User: How does a nanobody grip a site that mixes greasy side chains with both positive and negative charges? The target is a TPM domain-containing protein from Sphingobacteriaceae.

Target: MNFSLKAILFFLVISTACGQSEKPAALSFPKSSGRVNDFGGIYSPSEEITIDSLIKSFESRSDVEIKVVSLDSTMTTVEGFNSYILRLARYWELGKKSGKDNGVLIGISPAFQRVRITNGLGLEMVLTDVEIKMILDDSMFPLFRKGEYFNGTKVGLTELTRLLEK

Starting nanobody: QVQLVESGGGLVQAGGSLRLSCAASGRISDNYSMGWFRQAPGKERDIVAAISWSDGKTYYADSVKGRFTISRDNAKNTVYLQMNSLKPEDTAVYYCNAWPSKDEDTLWRDSWGQGTQVTVSS

Advisor: It has to cover nonpolar surface while giving buried polar groups partners to replace water. Here the binder's CDR3 spans target helices and a strand edge. Every structure and outcome that follows is predicted, and none is measured. Numbering is sequential along each chain, not an antibody scheme.

User: The binder's R109 only grazes the target's R145. What does R109M do?

Advisor: The ranking is about the same, so the starting design remains the current lead. Methionine brushes target Q113 and R145, suggesting a peripheral position.

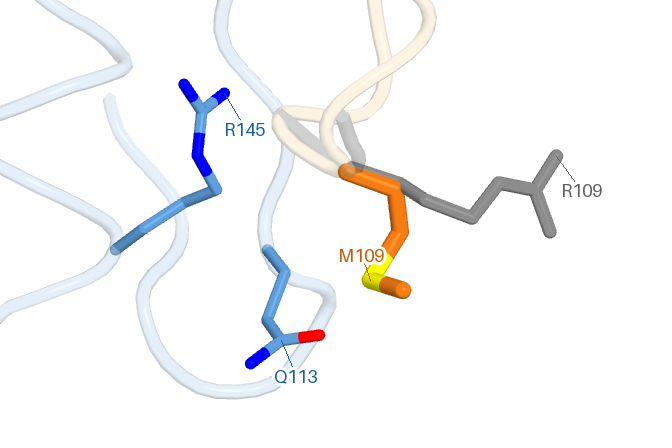
R109M near target Q113 and R145, with the old side chain gray, the new one orange and target residues blue. Here and below, any dashes link polar atoms that lie close in one sampled model; the text goes by what most predictions agree on, which may be fewer bonds.

User: What about D103E/D105Q/W108E? D103 hydrogen-bonds through backbone to target N82 and R116, D105 salt-bridges R114, and W108 nestles among residues including P110, V115, F141, F144 and Y149.

Advisor: It ranks worse. E103 touches target N82, Q105 takes over binder T106's backbone pairing with target V115, and E108 merely skims R145. Vacating the tryptophan's largely hydrophobic pocket probably hurts, though no substitution is isolated.

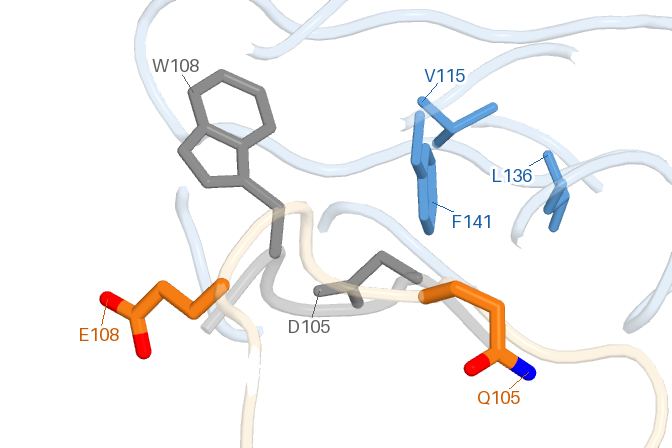
W108E and D105Q with target V115, L136 and F141, the old binder overlaid on the new pose.

User: And E104G/L107I/D110M? E104 lightly touches target N82 and R116, L107 lies against Q113 and R114, and D110 against R145.

Advisor: This variant ranks far worse. It has no reliable predicted placement, so contacts cannot identify the cause.

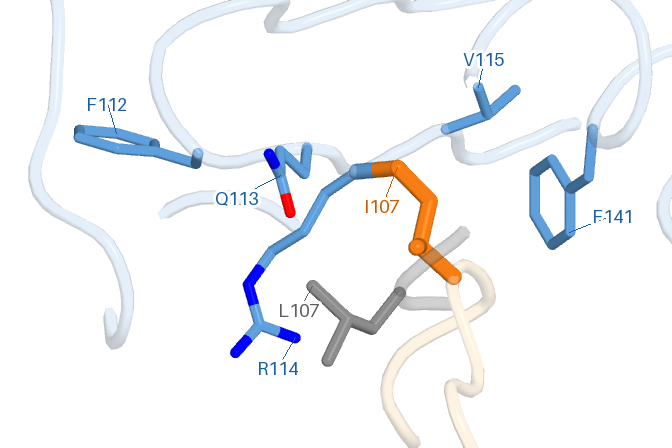
L107I beside target Q113, R114 and F141.

User: How does W99E/S101A/W108Y fare? W99 rests on target K133, S101 brushes D129, and W108 fills its pocket.

Advisor: Far worse, with no dependable pose. Tyrosine may fit the pocket poorly, but the other substitutions could be responsible.

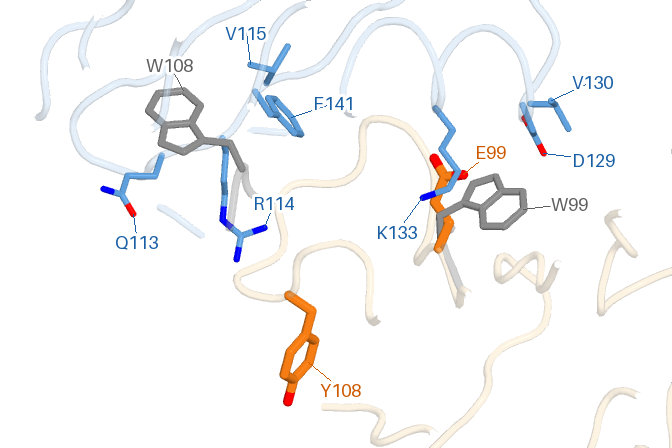
W108Y and W99E overlaid on the earlier pose, with target V115, K133 and F141.

User: Binder K102 salt-bridges target E124, hydrogen-bonds to N119 and lies along L127, T128, D129 and I132. What happens with K102I?

Advisor: It ranks worse. Isoleucine still touches L127, D129 and I132 but loses the polar links. Lysine likely fits because its carbon chain covers this surface while its charged tip reaches E124.

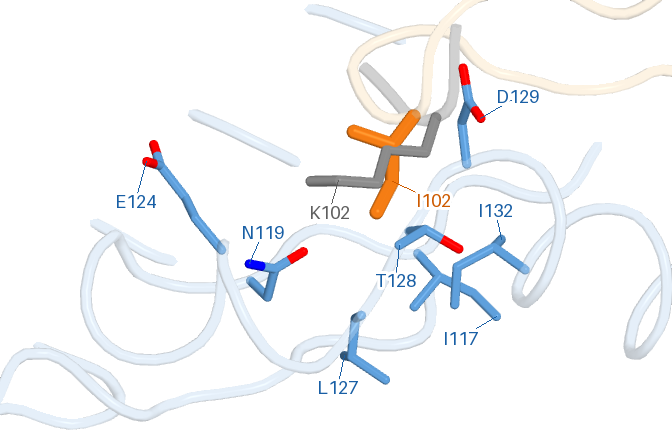
K102I among target N119, E124, L127 and I132.

User: What of E104G/L107P, at the residues grazing target N82 and R116 and lying against Q113 and R114?

Advisor: The ranking hardly moves, and the current lead stays. Glycine remains marginal and proline touches R114, so neither original side chain seems essential. K102 also loses its hydrogen bond to target N119, hinting that its salt bridge matters more.

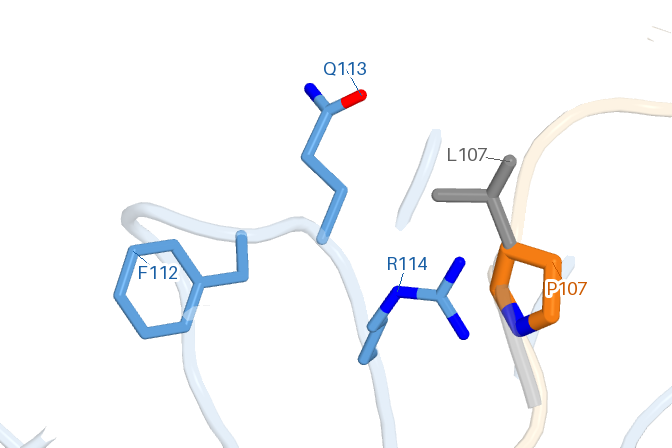
L107P beside target Q113 and R114.

User: D105 contacts target F81, N82 and R116 besides pairing with R114, and D110 touches R145. How about D105F/D110E?

Advisor: That ranks far worse and yields no trustworthy pose. Removing an acid from between two target arginines is a plausible cause, but D110E cannot be excluded.

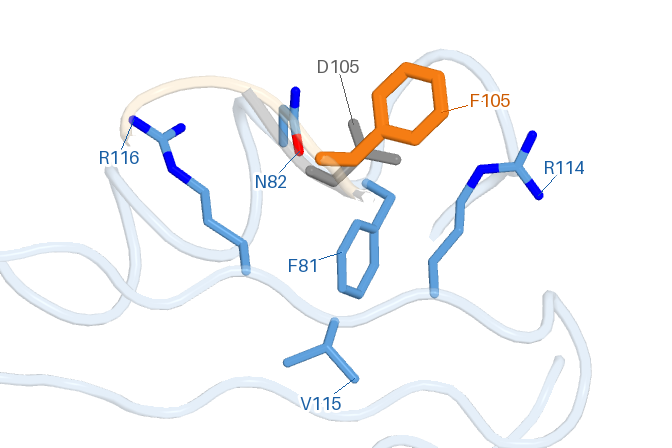
D105F with target F81, N82, R114 and R116.

User: What does T106F/R109N do? T106 pairs backbones with target V115 and touches L136 and F141, while R109 grazes R145.

Advisor: It ranks better and becomes the current lead. F106 keeps those contacts and adds I132 and K133, while N109 stays peripheral. The ring probably fills hydrophobic space that threonine leaves open, although the pair is never separated.

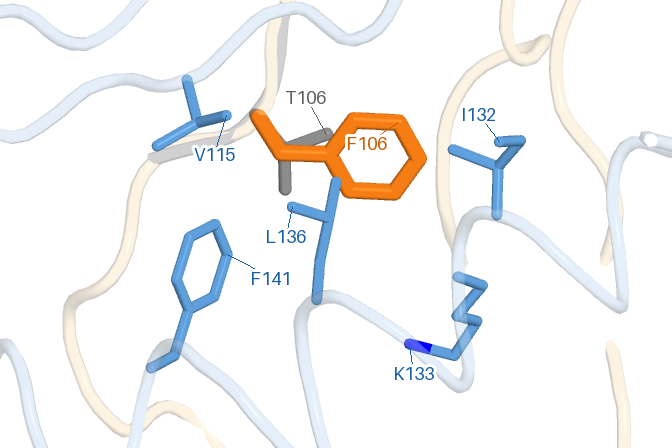
T106F among target V115, I132, K133, L136 and F141.

User: From there, N97E/W99F/L107D? N97 hydrogen-bonds to target K133, W99 rests on that lysine, and L107 lies against Q113 and R114.

Advisor: This ranks better, and the current lead takes all three. E97 salt-bridges K133 despite the nearby target acid D137, F99 keeps the lysine contact, and D107 touches the target only lightly. The new charge pair may explain the gain, but credit cannot be assigned.

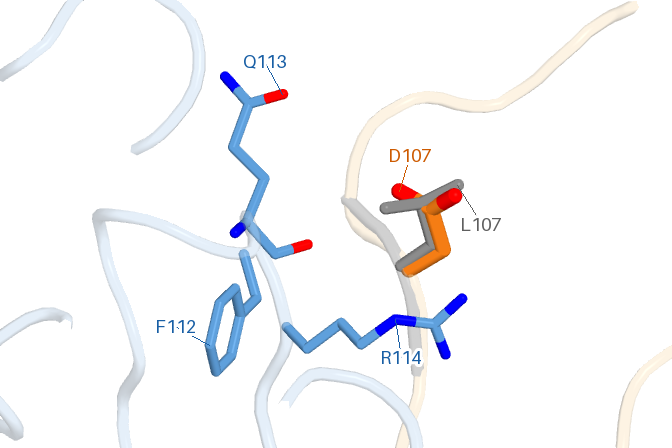
L107D beside target Q113 and R114.

User: E104 now hydrogen-bonds to target N82, D107 skims Q113, R114 and F141, and W108 occupies the pocket. What about E104H/D107L/W108S?

Advisor: The variant ranks far worse. The pose shifts: H104 pairs with target V115, L107 touches Q113, and S108 only brushes R145. Without its large anchor, the loop may slip along the strand.

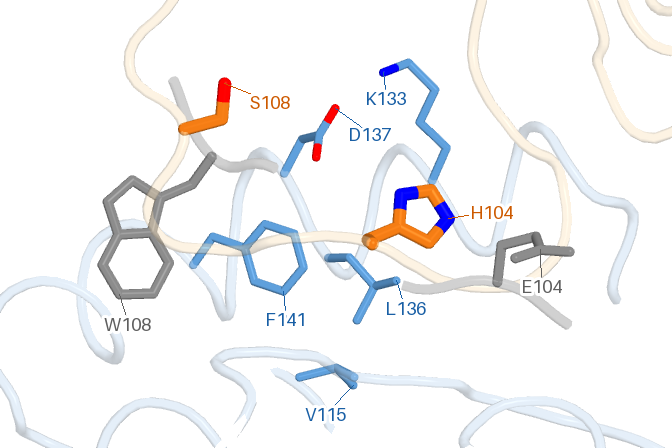
W108S and E104H with target V115, K133 and F141, the old binder overlaid on the new pose.

User: And K102Y/W108L, replacing the partner of target E124 and the pocket residue?

Advisor: It ranks far worse, without a credible pose. Both the charge pair and the pocket's ring are removed, and either loss could contribute.

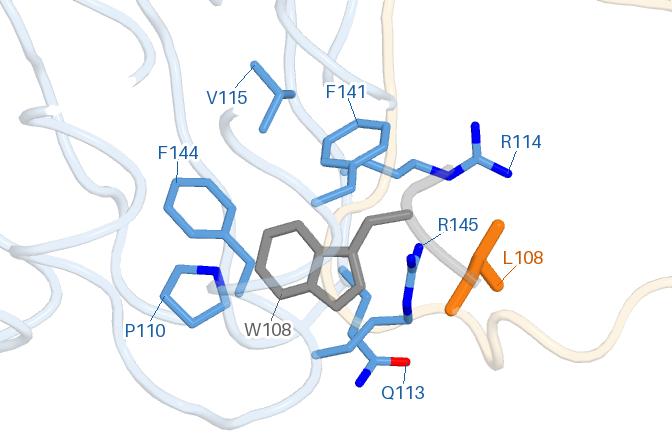
W108L overlaid on the earlier pose, with target P110, V115, F141 and F144.

User: How does Y59I/W108L compare? Y59, in CDR2, touches target V130, and W108 sits in the pocket.

Advisor: It also ranks far worse. I59 still touches V130. L108 keeps the backbone hydrogen bonds and reaches target F141 and F144, but loses I108, P110, V115 and Y149, among others. Leucine seems too small, though Y59I may contribute.

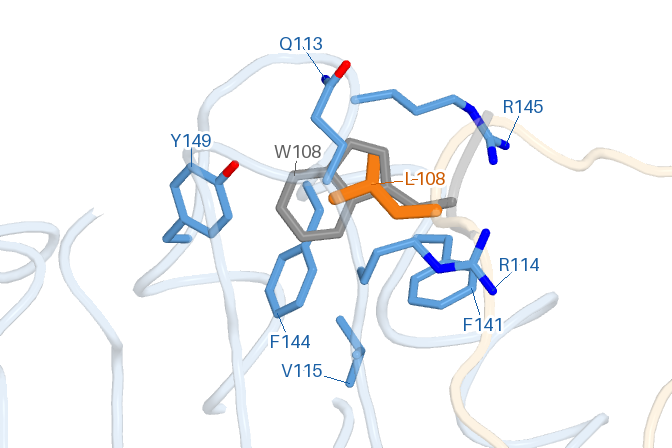
W108L with target V115, F141, F144 and Y149.

User: What about F99W/D103F/E104Q? F99 rests on target K133, D103 bonds through backbone to N82 and R116 near the like-charged E124, and E104 hydrogen-bonds to N82.

Advisor: The ranking is far worse. W99 still meets K133, F103 keeps the backbone bonds and touches E124, and Q104 loses its hydrogen bond. Binder K102 trades target N119 for backbone partners. These modest changes do not readily explain so large a drop.

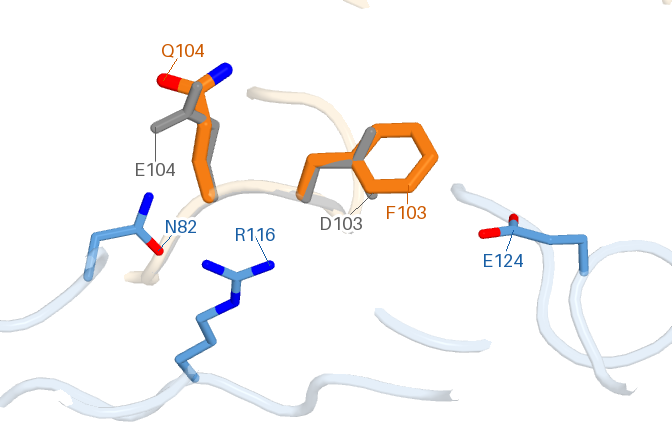
D103F and E104Q near target N82, R116 and E124.

User: And F99E/K102N/W108L, changing the residues on target K133, at E124 and in the pocket?

Advisor: That ranks far worse, with no convincing placement. Disturbing three contact points together leaves their separate costs unknown.

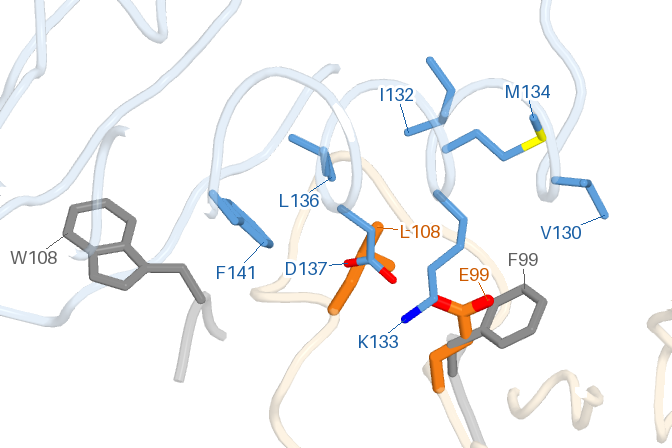
W108L and F99E overlaid on the earlier pose, with target K133, L136 and F141.

User: Binder S33, in CDR1, has no consistent target contact. What does S33L do?

Advisor: It ranks better and joins the current lead. Leucine reaches target D129, probably extending the interface by covering that residue's carbon atoms.

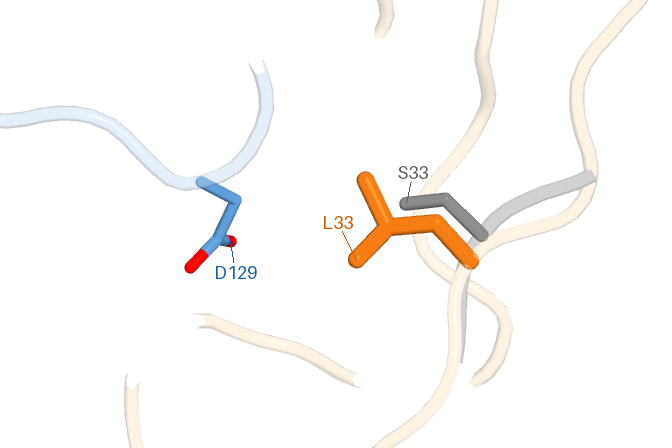
S33L beside target D129.

User: Which design is best overall?

Advisor: The one carrying S33L/N97E/W99F/T106F/L107D/R109N, which ranks far better than the start and has a confidently predicted interface.

Final nanobody: QVQLVESGGGLVQAGGSLRLSCAASGRISDNYLMGWFRQAPGKERDIVAAISWSDGKTYYADSVKGRFTISRDNAKNTVYLQMNSLKPEDTAVYYCEAFPSKDEDFDWNDSWGQGTQVTVSS

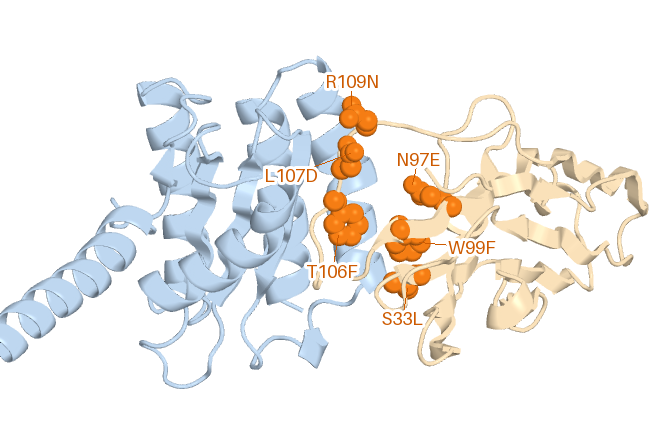
The final complex, target pale blue and binder pale orange, with changed side chains as orange spheres.

User: What does this target want from a binder?

Advisor: The predictions favor a CDR3 paired with the target's strand at Q113 and V115, with tryptophan at binder position 108 filling the pocket and phenylalanine at 106 against target L136 and F141. Around these they favor matched charges: binder K102 with target E124, E97 with K133, D105 with R114 and D110 with R145. Binder L33 extends the contact, F99 rests on target K133, and F37, I47 and Y59 cover the patch around V130 and M134. The cases for K102 and L33 rest on single substitutions, while the rest is inferred from combinations and contacts.

Binder positions 104, 107 and 109 tolerate some variety. Avoid shrinking W108 or removing K102's charge, and be wary of replacing the aspartates at 103, 105 and 110, since every variant that does so ranks worse.